A nanobody against a DUF3717 protein

The target is a DUF3717 domain-containing protein from Burkholderiaceae, possibly one domain of a longer chain. Its site combines helical surface with a neighboring loop. The binder is a 122-residue nanobody. Structures and binding changes alike are computed, not measured in the lab.

Target sequence: MPSDTYSISELEIAINYWRERFPSRGDELALCPEASALATLYASMIVHAQQTFSFQEQNGRVRAALDAAYEVLQR

Starting nanobody: EVQLQASGGGFVQPGGSLRLSCAASGSTLSDLDMGWFRQAPGKEREFVSAIFGSDDETSYYADSVKGRFTISRDNSKNTVYLQMNSLRAEDTATYYCAPLWAFLRGDESDYWGQGTQVTVSS

Co-folded model of the target and the binder:
Amino acid sequence: MPSDTYSISELEIAINYWRERFPSRGDELALCPEASALATLYASMIVHAQQTFSFQEQNGRVRAALDAAYEVLQR
Amino acid sequence: EVQLQASGGGFVQPGGSLRLSCAASGSTLSDLDMGWFRQAPGKEREFVSAIFGSDDETSYYADSVKGRFTISRDNSKNTVYLQMNSLRAEDTATYYCAPLWAFLRGDESDYWGQGTQVTVSS
């Protein structure tokens, strides 16, 4: 059973899933909306030196992006 | 193709100041959560400072630079800056700018560029 706690590594995997699914053209730094929402969470974890986060504490865009990625990747 | 161009480094005495600039070709920086990072020889790259995208623009600093460094963004110039004051020998490093997600594992960092050398020496 997947726990409510995600690791920073699991977030990295989800971001890369969305980057691979919708790769940018032209602007390599541009992210699709799902990758962008996850990347902002990731940035927050970096600046606060966090290694984990709670799924239930995240906004709906982040939760939906994680759910969709891990439905395919099977957490 | 994107290269992040960090510039403004140099040689400076302890207590001195430098202002670093970060620009990109082929990308708009204003919506990105951007960071400054540094790497001294034989050490891992470490976080220095961050400024979140233009809707938030909250700034963060590593404890070692807090109160001495100030990050800012000028969206009209598509540029992020790092004002470094009260420099110390331990600030000697190559400084890089990149979006914070450049730390992604499994993503070879094509985004880091060459960096700019800061050397603080008596």

Numbering is sequential along each chain, without any antibody scheme. The target's site includes a helical stretch from Glu12 to Arg19, the loop from Asp27 to Leu31, and another helical stretch from Ala39 to His48. Every change is in the binder, and each variant is compared with the template, the best design so far.

Problem. What do p.Leu100Ile, p.Trp101Phe and p.Arg105Leu do to the starting design?

Solution. They are expected to help, and this variant becomes the template. All three lie in CDR3. Ile100 keeps leucine's nonpolar contacts with target Ala43 and Ile46. Trp101 reaches target Arg19, Leu29, Leu31, Ala39 and Tyr42, whereas Phe101 retains only Leu31. Position 105 loses its charge and still only grazes the target. The contacts do not explain the gain.

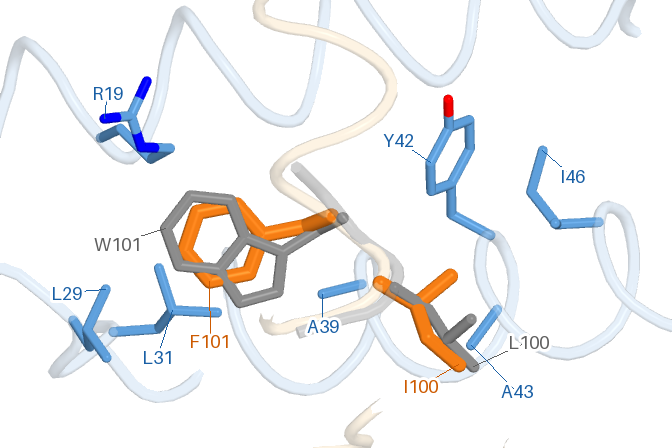
Binder p.Trp101Phe and p.Leu100Ile near target Leu31, Ala43 and Ile46, with old side chains gray, new ones orange and target residues blue. The close-ups each come from a single predicted structure, whose polar contacts are dashed; the text goes by what most predictions agree on, which may be fewer bonds.

Problem. How does the template take p.Ser27Thr, p.Thr28Ser, p.Phe101Leu and p.Phe103Trp?

Solution. The modelled interaction gets much weaker, and no reliable pose emerges. In the template, CDR1 residues 27 and 28 hydrogen-bond to target Asp27, Phe101 meets target Leu31, and Phe103 rests on target Tyr42 and Ile46. Tryptophan may crowd that last patch, but any of the four could be responsible.

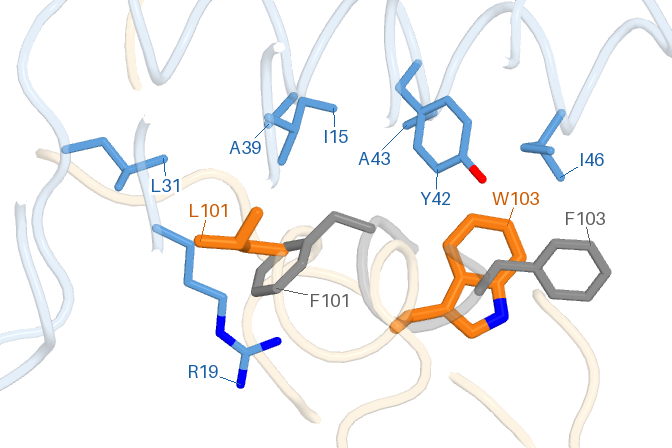
Binder p.Phe101Leu and p.Phe103Trp near target Leu31, Tyr42 and Ile46.

Problem. What follows from p.Leu32Phe, p.Phe103Leu, p.Leu104Ala and p.Asp110Lys?

Solution. The set is computed to be favorable and is carried forward as the template. Phe32 keeps target Leu29, and Leu103 keeps target Tyr42 and Ile46. Ala104 preserves leucine's contacts with target Glu12, Ile15 and Tyr42 while adding a backbone hydrogen bond to Asn16. Lys110 hydrogen-bonds to target Ser24, where aspartate has no steady partner. Binder Phe101 gains target Ala39, although binder Asp33 and Phe52 let go of Thr40. Smaller side chains may let CDR3 settle closer, but no single change can claim the credit.

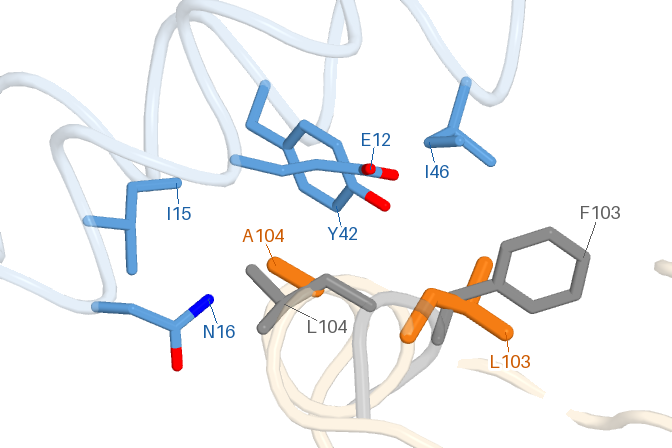
Binder p.Leu104Ala and p.Phe103Leu near target Glu12, Asn16, Tyr42 and Ile46.

Problem. Now take p.Phe52Ser, p.Ala104His and p.Lys110Gln. What happens?

Solution. This variant is far inferior by the score, with no dependable placement. Serine removes the CDR2 ring covering target Ala43, Ser44 and Val47. Histidine puts a polar ring where Ala104 nestles against target Ile15 and Tyr42, and glutamine replaces the lysine bonded to target Ser24. Lost nonpolar cover is one plausible cause.

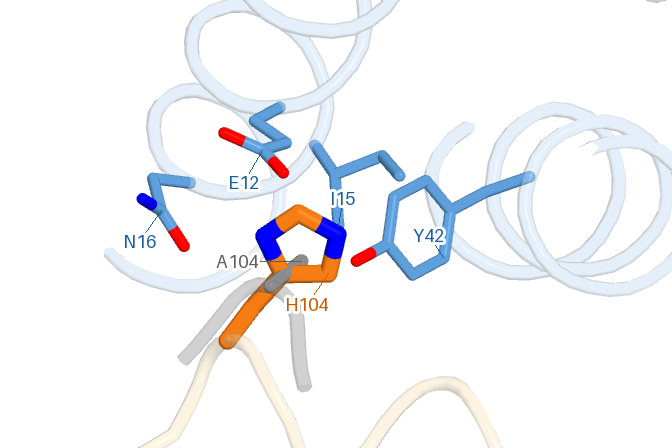
Binder p.Ala104His near target Glu12, Ile15, Asn16 and Tyr42.

Problem. What is the effect of p.Ser30Gly, p.Asp33Pro and p.Phe101Trp?

Solution. They are expected to hurt. Position 30 has no steady contact either way, and Pro33 touches target Ala43 as aspartate does. Trp101 adds target Arg19 to Leu31 and Ala39, but binder Ala104 loses target Ile15. The larger ring may displace its neighbors, or glycine and proline may disturb CDR1.

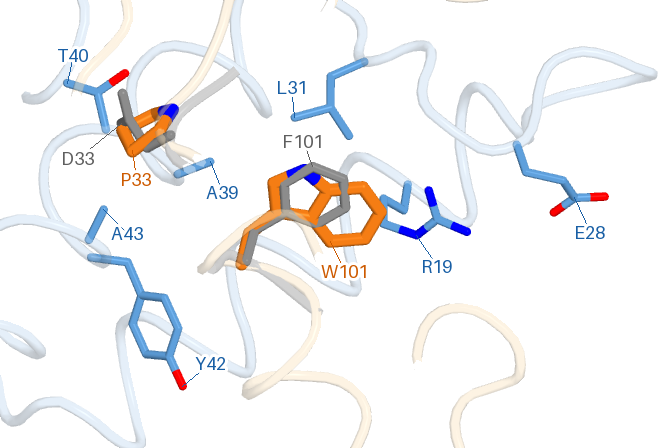
Binder p.Phe101Trp and p.Asp33Pro near target Arg19, Leu31, Ala39 and Ala43.

Problem. How do p.Asp33Leu, p.Ile100Phe and p.Lys110Trp fare?

Solution. Together they are computed to be strongly unfavorable. Leu33 keeps target Ala43, and Trp110 trades the bond to target Ser24 for contact with Glu28. Phe100 reaches beyond target Ala43 and Ile46 to Val47, which binder Phe52 loses. Binder Ser27 also leaves target Leu29, and binder Phe101 leaves Ala39. The new ring perhaps competes for surface already covered.

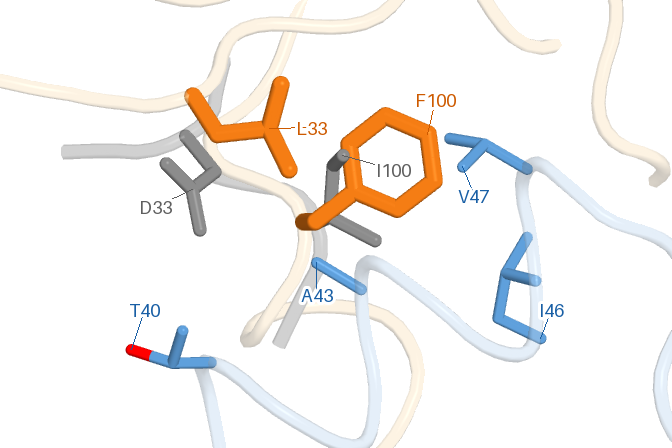
Binder p.Ile100Phe and p.Asp33Leu near target Ala43, Ile46 and Val47.

Problem. Suppose p.Ile100Phe comes with p.Glu57Gly and p.Ala104Val. What then?

Solution. The modelled interaction weakens sharply. Position 57 in CDR2 stays out of steady contact. Phe100 again adds target Val47, and binder Phe101 again loses target Ala39. Val104 keeps target Glu12 and Tyr42 but gives up Ile15 and both backbone hydrogen bonds, suggesting a shifted CDR3. A regained bond from binder Asp33 to target Thr40 does not compensate.

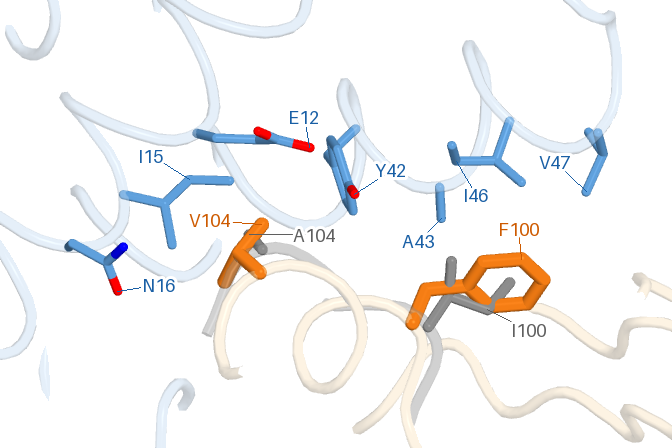
Binder p.Ala104Val and p.Ile100Phe near target Glu12, Tyr42, Ile46 and Val47.

Problem. Where do p.Phe32Trp, p.Phe101Leu and p.Tyr111Phe lead?

Solution. The variant is inferior by the score. Trp32 keeps target Leu29, while Leu101 holds target Leu31 and swaps Ala39 for Ile15. Binder Tyr111 hydrogen-bonds to target Arg19 and leans on Leu29; phenylalanine, lacking the hydroxyl, loses both and only brushes Glu28. Binder Ser27 loses target Leu29 too, and binder Ala104 loses Ile15. A looser hold on the target loop may contribute.

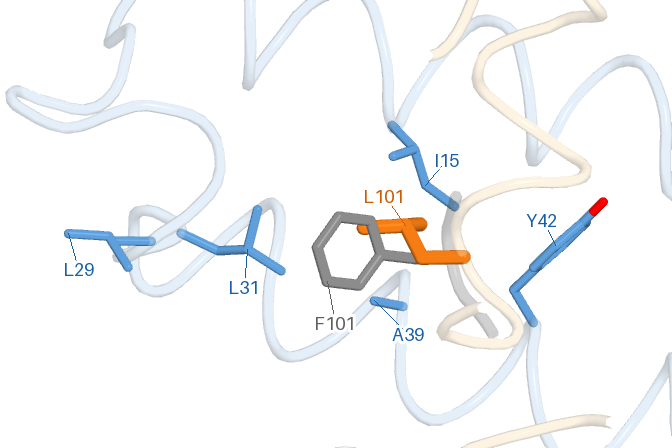
Binder p.Phe101Leu near target Ile15, Leu31 and Ala39.

Problem. What about p.Ser27Gln, p.Ala50Tyr and p.Tyr111Asp?

Solution. These are expected to hurt badly, and the binder cannot be placed with confidence. Template Ser27 and Tyr111 both touch target Leu29, and Ala50 in CDR2 skims target Val47. Tyrosine may not fit at 50, while aspartate at 111 would bring negative charge near the target's acidic Asp27 and Glu28.

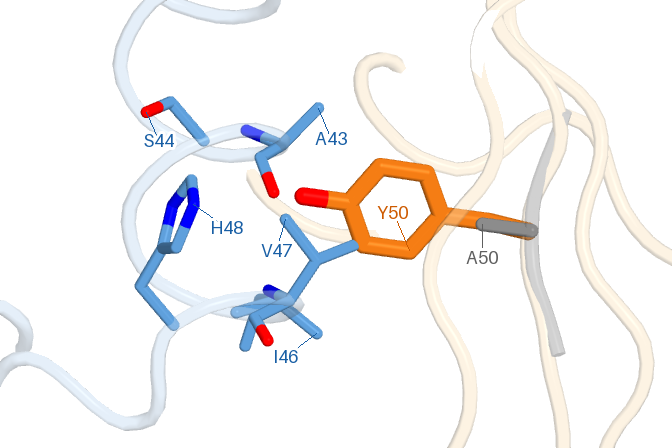
Binder p.Ala50Tyr, laid onto the template's pose, near target Ile46, Val47 and His48.

Problem. What comes of p.Phe52Met, p.Ile100Phe and p.Leu103Phe?

Solution. The computed effect is very unfavorable, leaving the pose uncertain. The three original residues cover target Tyr42, Ala43, Ser44, Ile46 and Val47. Every replacement is hydrophobic, so shape probably matters here as well as greasiness. Phe103 is present in earlier templates and is unlikely to be the whole explanation.

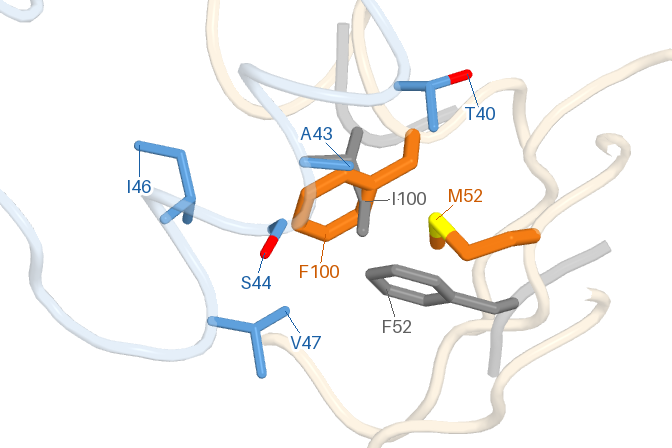
Binder p.Ile100Phe and p.Phe52Met near target Ala43, Ser44, Ile46 and Val47.

Problem. How does the combination p.Pro99Asn, p.Ile100Val and p.Leu103Phe compare?

Solution. It gives a much weaker modelled interaction. Val100 and Phe103 keep their predecessors' partners, and Asn99 contacts target Leu29 more fully than proline does. The losses lie elsewhere: binder Ser27, Asp33 and Ala104 leave target Leu29, Ala43 and Ile15, respectively. Proline's rigidity may help set the shape of CDR3.

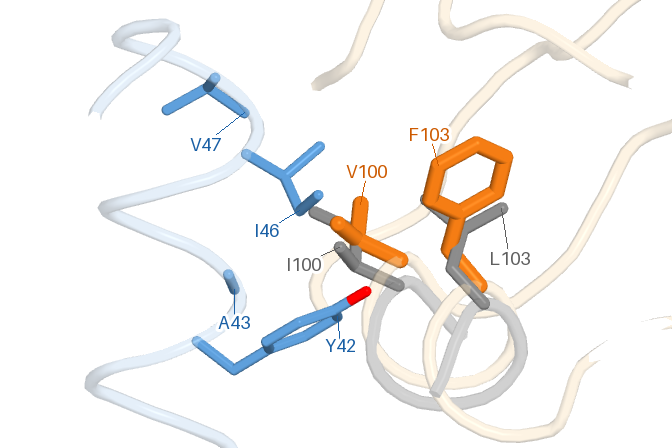
Binder p.Ile100Val and p.Leu103Phe near target Tyr42, Ala43 and Ile46.

Problem. Consider p.Asp55Pro, p.Ile100Gly, p.Ala104Val and p.Leu105Ala. What is their effect?

Solution. By the score the variant is greatly inferior, and no trustworthy pose results. Glycine removes the side chain covering target Ala43 and Ile46, and valine adds branching beside the backbone that bonds to target Asn16 and Tyr42. Either seems a likelier cause than the changes at binder 55 and 105, which have little or no target contact.

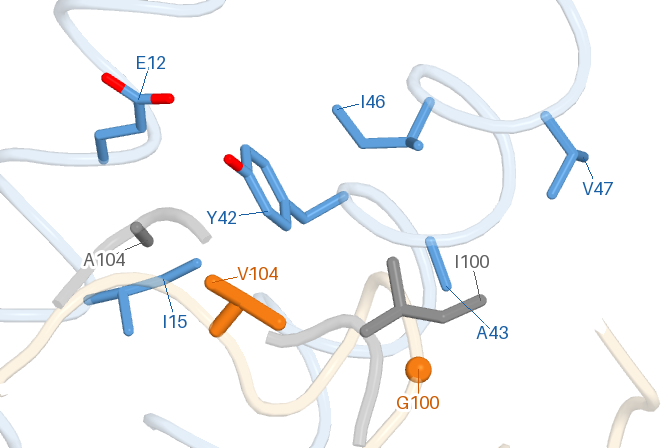
Binder p.Ala104Val and p.Ile100Gly, laid onto the template's pose, near target Tyr42, Ala43 and Ile46.

Problem. What do p.Asp33Asn, p.Phe101Leu and p.Leu105Arg bring?

Solution. They are expected to hurt considerably. Yet Asn33 adds a hydrogen bond to target Thr40, Leu101 adds target Ile15 and Arg19, and Arg105 makes a backbone bond to target Asn16. Meanwhile binder Ala104 loses Ile15 and its own bond to Asn16. Arginine might be repelled by target Arg19, but the contacts do not account for so large a drop.

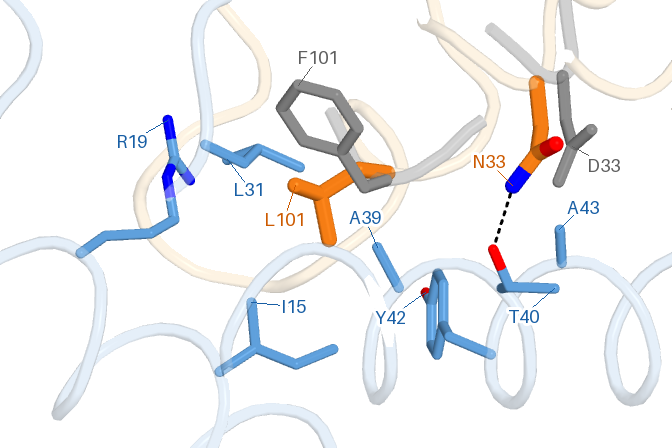
Binder p.Phe101Leu and p.Asp33Asn near target Ile15, Arg19, Leu31 and Thr40.

Problem. What if p.Asp33Pro and p.Phe101Trp are joined by p.Gly106Pro and p.Glu108Arg?

Solution. The result is computed to be unfavorable. Pro33 keeps target Ala43, Trp101 adds target Arg19 and Leu29, and binder Ala104 again loses target Ile15. In CDR3, Pro106 grazes target Asn16 and position 108 stays without a steady partner. Two setbacks cast suspicion on the Pro33 and Trp101 pair without separating its members.

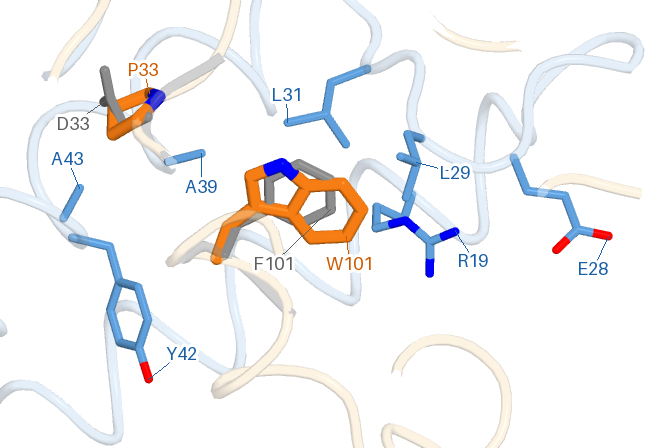
Binder p.Phe101Trp and p.Asp33Pro near target Arg19, Leu29, Leu31 and Ala43.

Problem. And what if p.Gly106Pro comes with p.Gly53Asn and p.Glu57Ser?

Solution. The modelled interaction gets stronger, making this the new template. Neither CDR2 position touches the target steadily, before or after, and Pro106 makes only a glancing contact with target Asn16. Binder framework residue Phe37 gains target Ile46, while binder Ser27 loses Leu29 and binder Ala104 loses Ile15, so those losses need not be costly. Replacing two glycines may steady the loops, though the contacts cannot establish that.

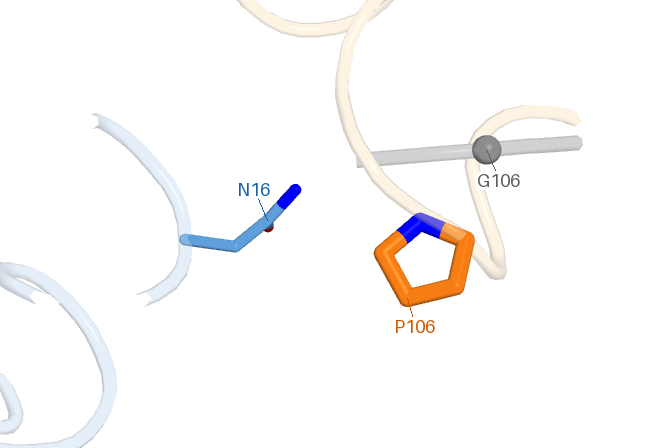
Binder p.Gly106Pro beside target Asn16.

Problem. How does this template respond to p.Pro99Asp, p.Leu103Gln and p.Leu105His?

Solution. The changes are computed to be highly unfavorable, with no convincing pose. Template Pro99 lies against target Leu29, Leu103 against Tyr42 and Ile46, and Leu105 against Arg19. All three become polar or charged, and such groups are probably costly to bury against these largely nonpolar surfaces.

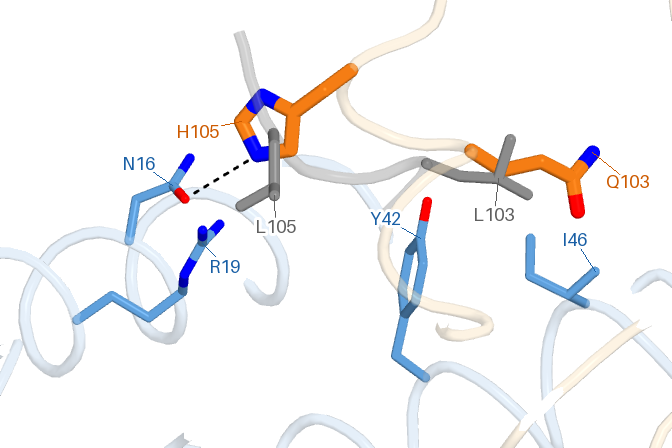
Binder p.Leu103Gln and p.Leu105His near target Arg19, Tyr42 and Ile46.

Problem. What is the outcome of p.Gly26Ala, p.Phe52Asn and p.Ala104Gln?

Solution. The modelled interaction is far weaker, and the binder's placement is unresolved. Gly26 in CDR1 only skirts target Asp27. Asparagine removes the ring over target Ala43, Ser44 and Val47, and glutamine puts a long polar chain where Ala104 meets target Glu12 and Tyr42. This echoes the earlier polar replacements at binder 52 and 104, again without distinguishing them.

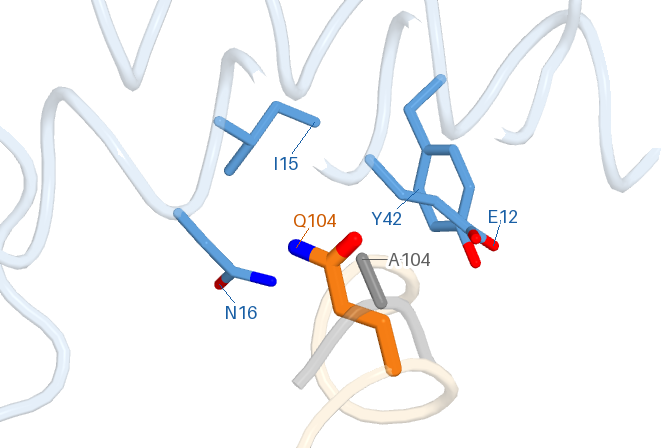
Binder p.Ala104Gln near target Glu12, Asn16 and Tyr42.

The best design overall is the template completed by p.Gly53Asn, p.Glu57Ser and p.Gly106Pro. It also carries p.Leu32Phe, p.Leu100Ile, p.Trp101Phe, p.Phe103Leu, p.Leu104Ala, p.Arg105Leu and p.Asp110Lys. It is computed to be far superior to the start, with a confidently predicted interface.

Final nanobody: EVQLQASGGGFVQPGGSLRLSCAASGSTLSDFDMGWFRQAPGKEREFVSAIFNSDDSTSYYADSVKGRFTISRDNSKNTVYLQMNSLRAEDTATYYCAPIFALALPDESKYWGQGTQVTVSS

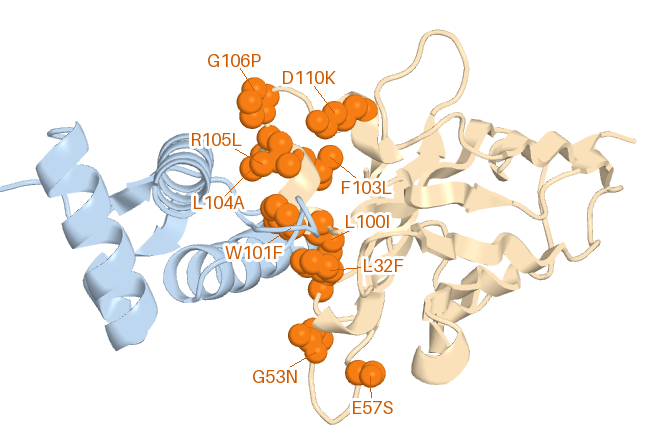
The whole final complex, with the target pale blue, the binder pale orange and side chains that differ from the start as orange spheres.

What does this target want? With changes tested only in groups, the lessons are inferences. The predictions favor well-fitted nonpolar cover of the target helix from Tyr42 to Val47: aliphatic Ile100 and Leu103 and aromatic Phe52 on the binder, supported by framework Phe37, Phe47 and Tyr60. They favor binder Phe101 against target Leu29, Leu31 and Ala39, a small Ala104 with its backbone bonded to target Asn16, and Leu105 against target Arg19. At the target loop, binder Phe32, Pro99 and Tyr111 surround Leu29, while binder Ser27 hydrogen-bonds to Asp27 and binder Lys110 forms a salt bridge with Glu28.

On the binder, the predictions argue against replacing Phe52 or Pro99, putting phenylalanine or glycine at 100, exchanging Phe101 for leucine or tryptophan, enlarging Ala104 again, and placing polar side chains at 103 or 104. Extra contacts alone are no sign of a stronger modelled interaction.